# Nanobody recognition of a DUF4440 domain

The site on this DUF4440 domain-containing protein from Sphingomonadales mixes aromatic and methionine side chains with loops bearing polar and acidic groups. A binder must cover the nonpolar surface without stranding polar groups away from water. All structures and outcomes here come from model predictions, not from experiments.

Target sequence: MDAALAGFTEAMDRCWLEQRFGDLAAYLAEDVVMVAPGGSQRISGLDAAIESYRAFMRRSEIRAFRAFDHIVTERGPAAVIEYGWHMAWADGDGEHEANGREILALARRDAGWRVIWRMQLTA

Starting nanobody: QVQLVESGGGLVQAGGSLRLSCAASRRTFNIKAMAWFRQAPGKEREFVAKISWYNGSTTYGDSVKGRFTISRDKGKNTVYLQMDSLKPEDTAVYYCAATIPFLFFPPDHGIYYWGQGTQVTVSS

Here is the predicted structure of the unmutated complex.
């Protein structure tokens, strides 16, 4: 496994957790696509993706977050990272607690690996 | 996967009462809200009631306000629909439904899980 892939998602998650949204540009591709569970919603492009994290954090108070069970598959200039997450948070609808999984497709670019496609799955 | 199982349907006289239950499977779930819908023969599916899972706030369809009460027991992963002052036009298959929270996406109020339905028949 390329050493740059170890800890990739943890570093990316620190960006939005610590509200350093501009730093997400080091992890997300300019043409990134993010897909909601079941394909129900789609966000395309780096600026829209960064805003989606910013908007979520603006409306939410994070109580706890864990990511676990990372599986990295590397195939030359492409990689996929799958991992589970647990989050507890509050928003205008009250308190929430959820588990889920993420699937990230990554491409190697000149400055390092970048997420080109992200899918959120239900638990 | 979450499975939603309705129970409590049946035949009841007009003016009577009935209580529906819907249990979600005990597997992990990300439930934002639970709801009841109904579909009478030859009609479109109609919203009946919704309860936000964590804060308990409720919303009702106009045709059932004042007669139906939705509630939940978070410990049992169960939502209830108390139906009072039943009328023949309440006759329908009643469906339990659930929405999920999406991280990083705008809130999605669309139904993600559906139950199989339970028949309620109100005789004249």
């Amino acid at each position: 496994m390329d050493a740059a892939l170890a800890g990739f998602t943890e570093a990316m998650d620190r960006c939005w957790l610590e509200q350093r949204f501009g730093d997400l540009a080091a992890y997300l591709a300019e043409d990134v696509v993010m897909v909601a569970p079941g394909g129900s919603q789609r966000i395309s492009g780096l600026d829209a993706a960064i805003e989606s994290y910013r908007a979520f954090m603006r409306r939410s108070e994070i109580r706890a977050f864990r990511a676990f069970d990372h599986i990295v598959t590397e195939r030359g200039p492409a990689a996929v990272i799958e991992y589970g997450w647990h989050m507890a948070w509050a928003d205008g609808d009250g308190e929430h607690e959820a588990n889920g999984r993420e699937i990230l497709a990554l491409a190697r670019r000149d400055a390092g690996w970048r997420v080109i496609w992200r899918m959120q799955l239900t638990a | 996967q979450v499975q939603l199982v309705e129970s409590g349907g049946g035949l009841v006289q007009a003016g009577g009462s009935l209580r529906l239950s819907c249990a979600a499977s005990r597997r992990t779930f990300n439930i934002k809200a639970m709801a009841w819908f109904r579909q009478a023969p030859g009609k479109e599916r109609e919203f009946v009631a919704k309860i936000s899972w964590y804060n308990g706030s409720t919303t009702y369809g106009d045709s059932v306000k004042g007669r139906f009460t939705i509630s939940r027991d978070k410990g049992k992963n169960t939502v209830y629909l108390q139906m009072d002052s039943l009328k023949p036009e309440d006759t329908a298959v009643y469906y339990c439904a659930a929405t999920i929270p999406f991280l990083f996406f705008p809130p999605d109020h669309g139904i993600y899980y559906w139950g199989q339905g339970t028949q309620v028949t109100v005789s004249s």

Each design mutates the best binder so far, called the reference, and is compared with it. Numbering is sequential along each chain, not an antibody scheme.

## 1. Position 102 in CDR3

The mutation p.Phe102Leu ranks about level with the starting reference, which stays. Leucine rests against target Pro37 as phenylalanine does, although binder Tyr112 loses its contact with that proline. A nonpolar side chain seems sufficient here, with or without a ring.

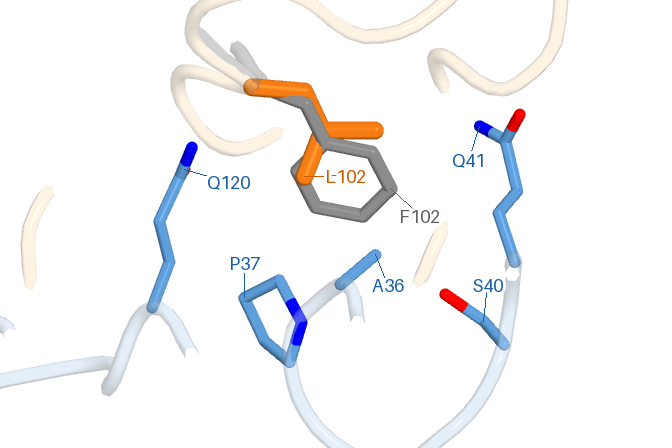
The p.Phe102Leu mutation near target Ala36 and Pro37, with the old side chain gray, the new one orange and target residues blue. Each close-up shows one of several predicted models, with close polar atoms joined by dashes; only those that persist from model to model count as bonds in the text.

## 2. Positions 54, 103 and 105

The design p.Tyr54Leu + p.Leu103Phe + p.Phe105Tyr ranks far worse. In the reference, CDR2's Tyr54 lies along target Glu95 and His96, while CDR3's Leu103 and Phe105 occupy largely nonpolar surfaces. Added bulk or a buried hydroxyl could be costly, but no reliable pose emerges and the mutations cannot be separated.

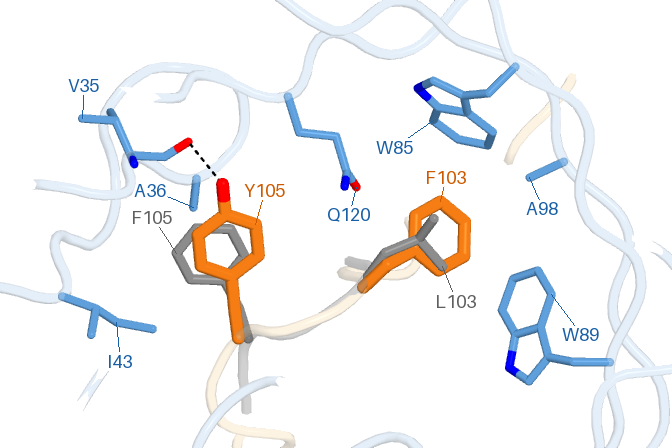
The p.Leu103Phe and p.Phe105Tyr mutations among target Val35, Ile43, Trp85 and Trp89.

## 3. Positions 55, 107 and 113

With p.Asn55Ser + p.Pro107Gly + p.Tyr113Arg, the nanobody is a poorer predicted binder. Originally, Asn55 hydrogen-bonds to the backbone of target Asp93, Pro107 leans on target Arg59, and Tyr113 grazes target Thr122. Glycine may loosen CDR3, but the variant's placement is too uncertain to identify a cause.

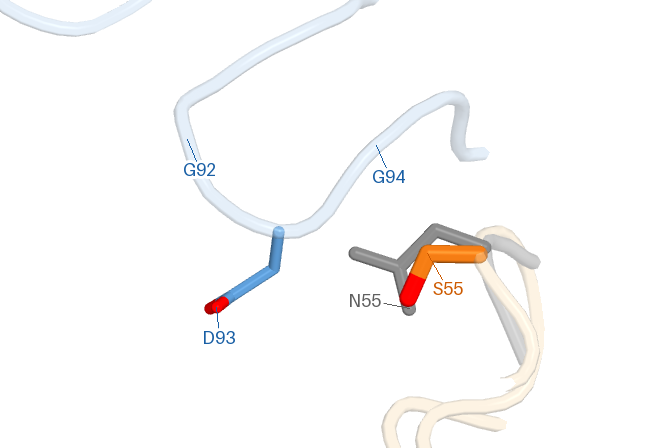
The p.Asn55Ser mutation beside target Gly92, Asp93 and Gly94, with the variant overlaid on the reference pose.

## 4. Position 103 in CDR3

The mutation p.Leu103Gln is computed to be strongly unfavorable. Leucine nestles among target Phe56, Trp85, Met87 and Trp89, and its backbone hydrogen-bonds to target Gln120. The variant has no dependable pose; this greasy pocket probably cannot repay the cost of stripping water from an amide.

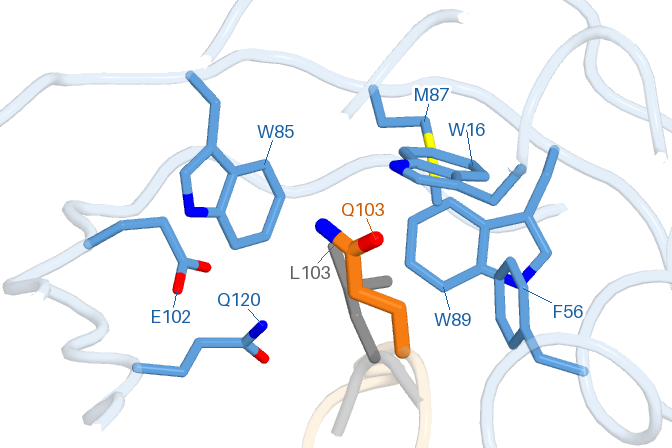
The p.Leu103Gln mutation amid target Phe56, Trp85, Met87 and Trp89.

## 5. Position 104 in CDR3

The design p.Phe104Leu ranks far below the reference. The original ring meets target Trp16, Tyr53, Phe56 and Arg118, whereas the leucine variant cannot be placed with confidence. Since both residues are hydrophobic, this aromatic cluster probably needs the ring's size and flat face.

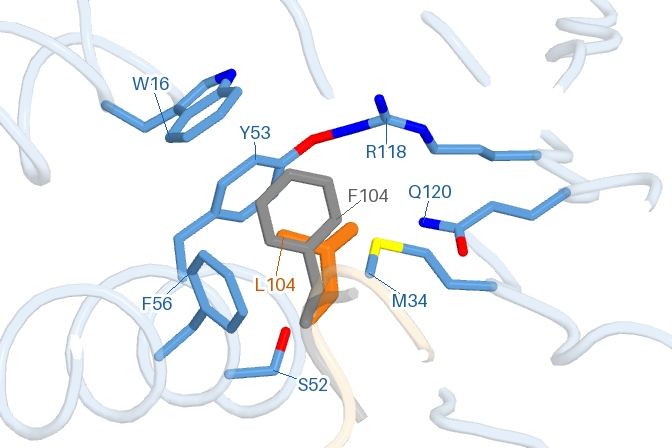
The p.Phe104Leu mutation near target Trp16, Tyr53, Phe56 and Arg118.

## 6. Position 54 in CDR2

The mutation p.Tyr54Gly ranks better and becomes the reference. Tyrosine packs against target Glu95 and His96 and hydrogen-bonds to the backbone of target Glu97; glycine only brushes target Asp93, Gly94 and Glu95. Meanwhile, CDR1's Phe29 gains contact with target Glu97. Removing the ring may let the neighboring loops settle more comfortably.

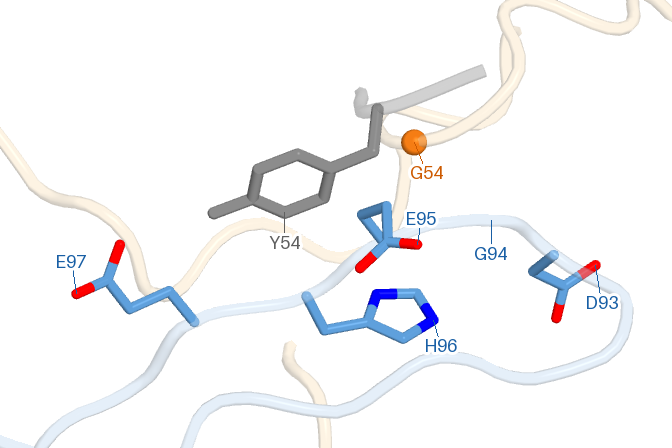
The p.Tyr54Gly mutation alongside target Asp93 through Glu97.

## 7. Position 102 in CDR3

Introducing p.Phe102Tyr gives a poorer predicted binder. Tyrosine keeps target Pro37 and hydrogen-bonds to target Gln41, but gives up the reference's contact with target Ala36. Binder Phe104 also loses a backbone hydrogen bond to target Ser52, and binder Tyr112 leaves target Gly38. Accommodating the hydroxyl apparently costs more than its bond returns.

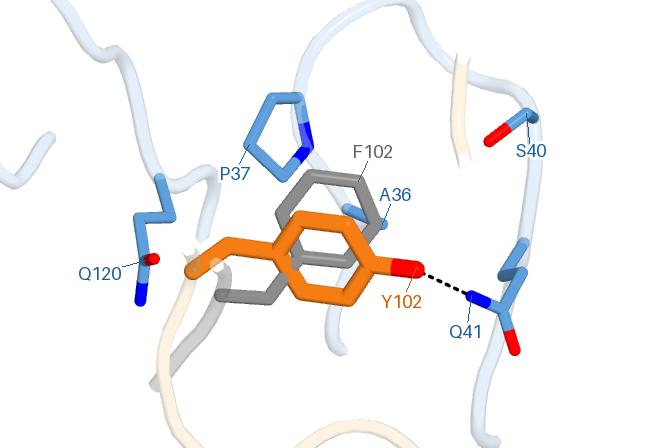
The p.Phe102Tyr mutation near target Ala36, Pro37 and Gln41.

## 8. Position 112 in CDR3

The mutation p.Tyr112Leu is computed to be unfavorable. Tyrosine covers target Pro37 and Gly38, while leucine makes no lasting contact. Binder Phe104 gains target Met34, but binder Ile100 leaves target Pro37 and binder Pro106 loses its backbone hydrogen bond to target Gln41. The longer ring may help seat CDR3.

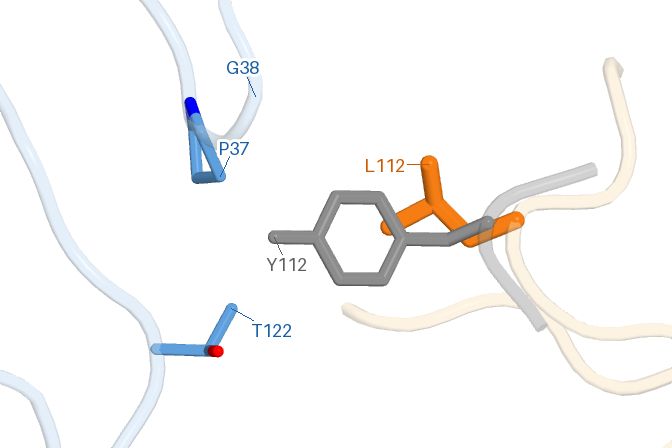
The p.Tyr112Leu mutation beside target Pro37 and Gly38.

## 9. Position 101 in CDR3

The design p.Pro101Asp ranks worse. Proline rests on target Trp89, a contact that aspartate fails to maintain. Binder Asn30 reaches that tryptophan instead but loses its hydrogen bond to the backbone of target Asn99, and binder Phe29 and Ile100 also shed contacts. A flexible, charged residue probably suits an indole less than a rigid, nonpolar ring does.

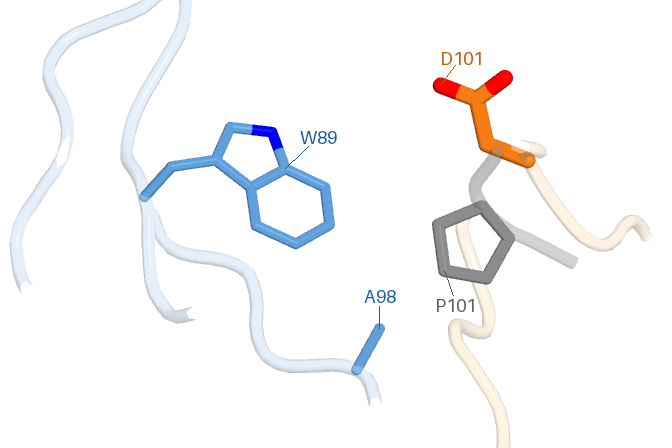
The p.Pro101Asp mutation near target Trp89 and Ala98.

## 10. Positions 52, 103 and 104

Together, p.Ser52Thr + p.Leu103Ile + p.Phe104Leu make a much poorer predicted binder, with no trustworthy pose. Binder Ser52 originally just grazes target Asp93, whereas Leu103 and Phe104 fill the aromatic pocket. Losing the ring at 104 is strongly unfavorable alone, so the other mutations cannot be judged.

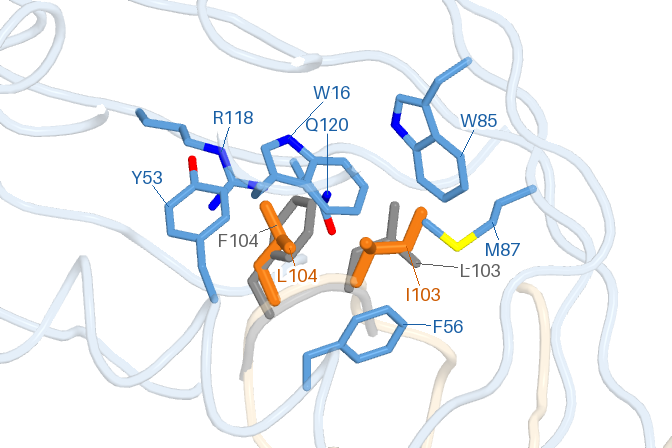
The p.Leu103Ile and p.Phe104Leu mutations among target Trp16, Tyr53, Phe56 and Trp85.

## 11. Position 100 in CDR3

The mutation p.Ile100Ser ranks worse. Isoleucine spans target Pro37 and Thr122; the small, polar serine holds neither. Binder Phe29, Pro106 and Tyr112 lose contacts too, suggesting that nonpolar bulk here supports the surrounding interface.

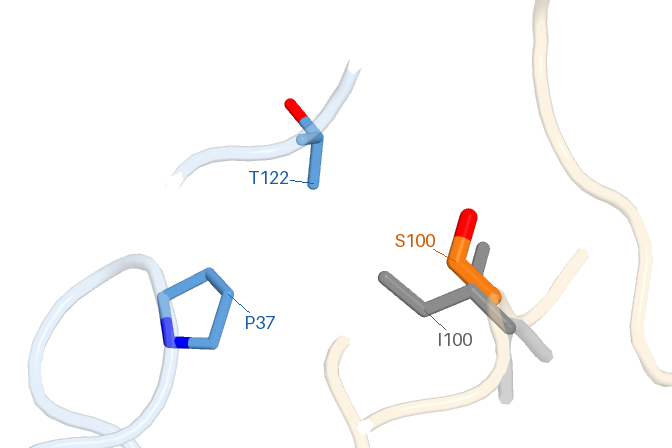
The p.Ile100Ser mutation beside target Pro37 and Thr122.

## 12. Positions 54, 103 and 112

The combination p.Gly54Tyr + p.Leu103Trp + p.Tyr112Asn is computed to be unfavorable. Tryptophan reaches target Trp16 and Phe65 and adds a hydrogen bond to target Gln120, but abandons target Trp89. The restored Tyr54 meets target Glu95, while Asn112 lets go of target Pro37 and Gly38. The pocket can evidently hold a larger residue in the model, though the accompanying mutations obscure whether that helps.

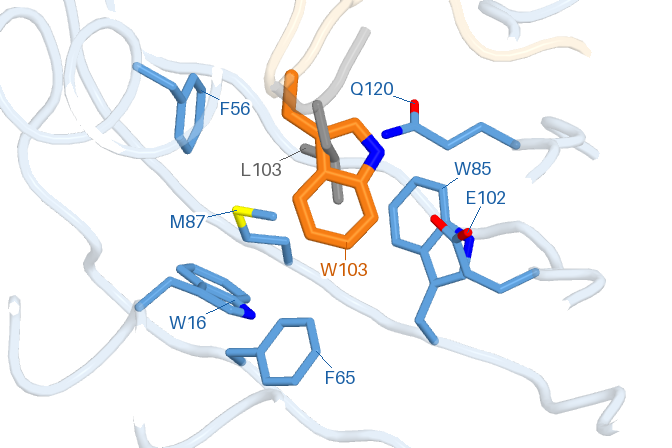
The p.Leu103Trp mutation amid target Trp16, Phe56, Phe65 and Gln120.

## 13. Position 105 in CDR3

With p.Phe105Asn, the design ranks far worse. Phenylalanine covers target Met34, Val35, Ala36, Gln41 and Ile43, while its backbone hydrogen-bonds to target Arg59. No convincing pose remains with asparagine, which is probably too small and polar for this patch.

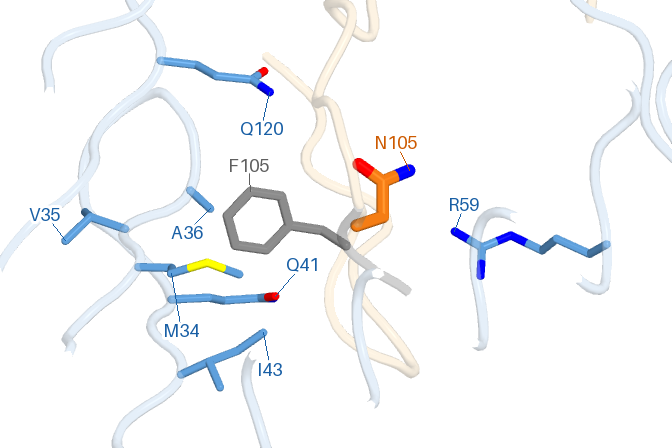
The p.Phe105Asn mutation near target Met34, Val35, Ala36 and Ile43.

## 14. Positions 29, 30 and 104

The design p.Phe29Tyr + p.Asn30Tyr + p.Phe104Leu is computed to be strongly unfavorable, and its pose is unresolved. In the reference's CDR1, Phe29 touches target Glu97, and Asn30 engages target Ala98 and the backbone of Asn99. Leucine at 104 could explain the outcome alone; the tyrosines do not rescue it.

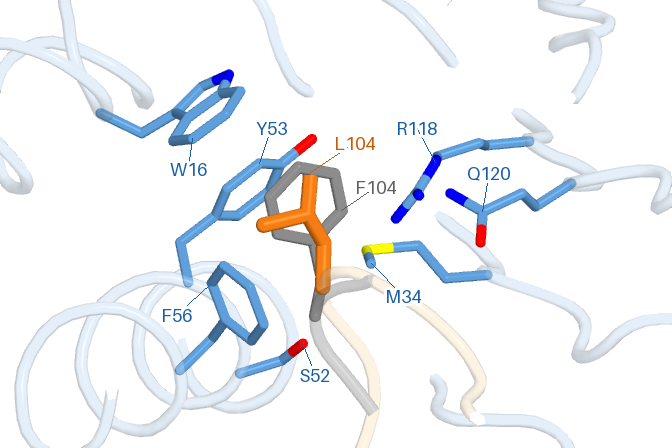
The p.Phe104Leu mutation facing target Trp16, Tyr53, Phe56 and Arg118.

## 15. Positions 54, 105 and 106

The combination p.Gly54Asp + p.Phe105Leu + p.Pro106Gly ranks worse, and the pose shifts. Asp54 hydrogen-bonds to the backbone of target Glu95, and binder Lys50 and Ser52 form polar links to target Asp93. However, Leu105 loses target Val35, Gln41 and Arg59, and Gly106 lacks proline's backbone bond to target Gln41. The polar gains apparently fail to offset losses in CDR3 and CDR1.

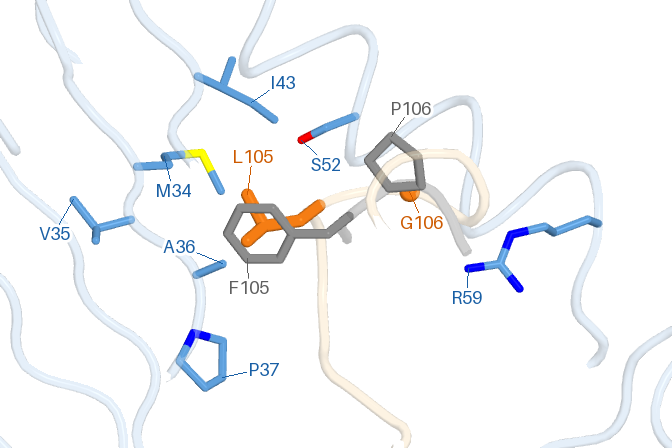
The p.Phe105Leu and p.Pro106Gly mutations near target Met34, Ala36, Ile43 and Arg59.

## 16. Position 105 in CDR3

Alone, p.Phe105Leu yields a much poorer predicted binder. Of the ring's target partners, leucine retains only Ala36 and Ile43. Binder His109 picks up target Gln41, but binder Phe29, Ile100 and Phe102 lose contacts. As with asparagine, incomplete coverage is a plausible cause, which the other mutations in design 15 may partly offset.

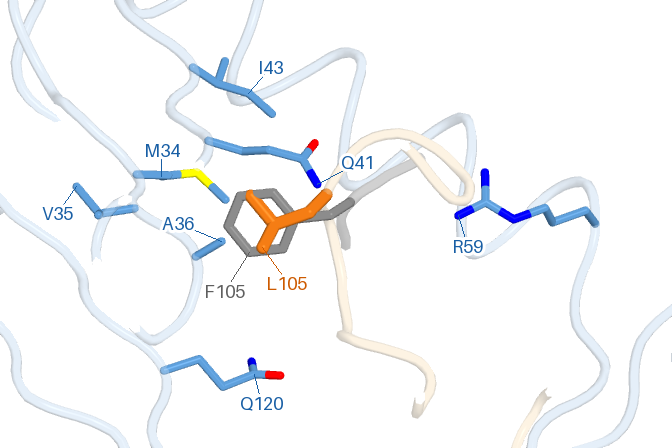
The p.Phe105Leu mutation beside target Met34, Val35, Ala36 and Ile43.

## 17. Positions 52, 109 and 110

The design p.Ser52Lys + p.His109Lys + p.Gly110Ser ranks better and becomes the reference. Where serine merely skims target Asp93, CDR2's Lys52 packs against it and forms a salt bridge. Positions 109 and 110 in CDR3 make no steady target contact before or after, and binder Phe29, Phe104 and Tyr112 each give up an interaction. Charge pairing is a plausible explanation, but no variant isolates it.

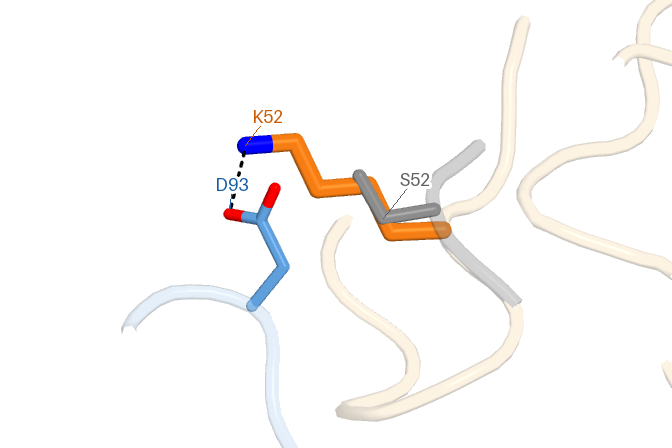
The p.Ser52Lys mutation next to target Asp93.

## What the predictions favor

The best design carries p.Ser52Lys + p.Tyr54Gly + p.His109Lys + p.Gly110Ser. It ranks far better than the start, and its interface is predicted with moderate confidence.

Final nanobody: QVQLVESGGGLVQAGGSLRLSCAASRRTFNIKAMAWFRQAPGKEREFVAKIKWGNGSTTYGDSVKGRFTISRDKGKNTVYLQMDSLKPEDTAVYYCAATIPFLFFPPDKSIYYWGQGTQVTVSS

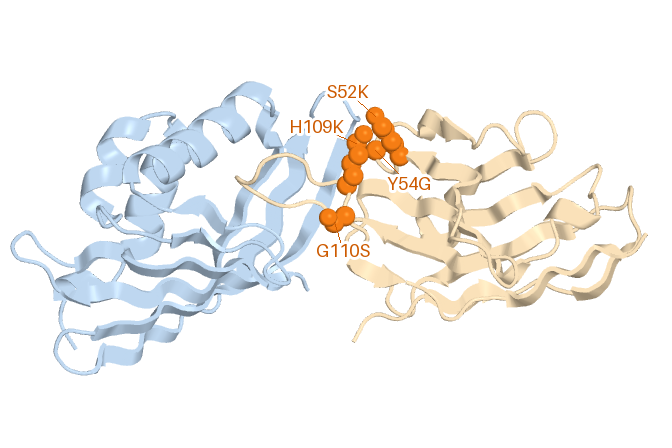
The final complex, with the target pale blue, the binder pale orange and side chains that differ from the start as orange spheres.

The predictions favor a hydrophobic CDR3 core: Leu103 in the pocket around target Trp85 and Met87, Phe104 against the target's aromatic helical residues, and Phe105 across the target patch from Met34 to Ile43. Around it, binder Ile100, Tyr112 and a nonpolar residue at 102 enclose target Pro37, while binder Pro101 rests on target Trp89. In CDR2, they favor glycine over tyrosine at 54 and, more tentatively, lysine at 52 opposite target Asp93.

They disfavor polar replacements at binder positions 100 to 103 and 105, and leucine in place of the rings at 104, 105 and 112. An extra hydrogen bond is no assurance of a better predicted binder when nonpolar packing is lost with it.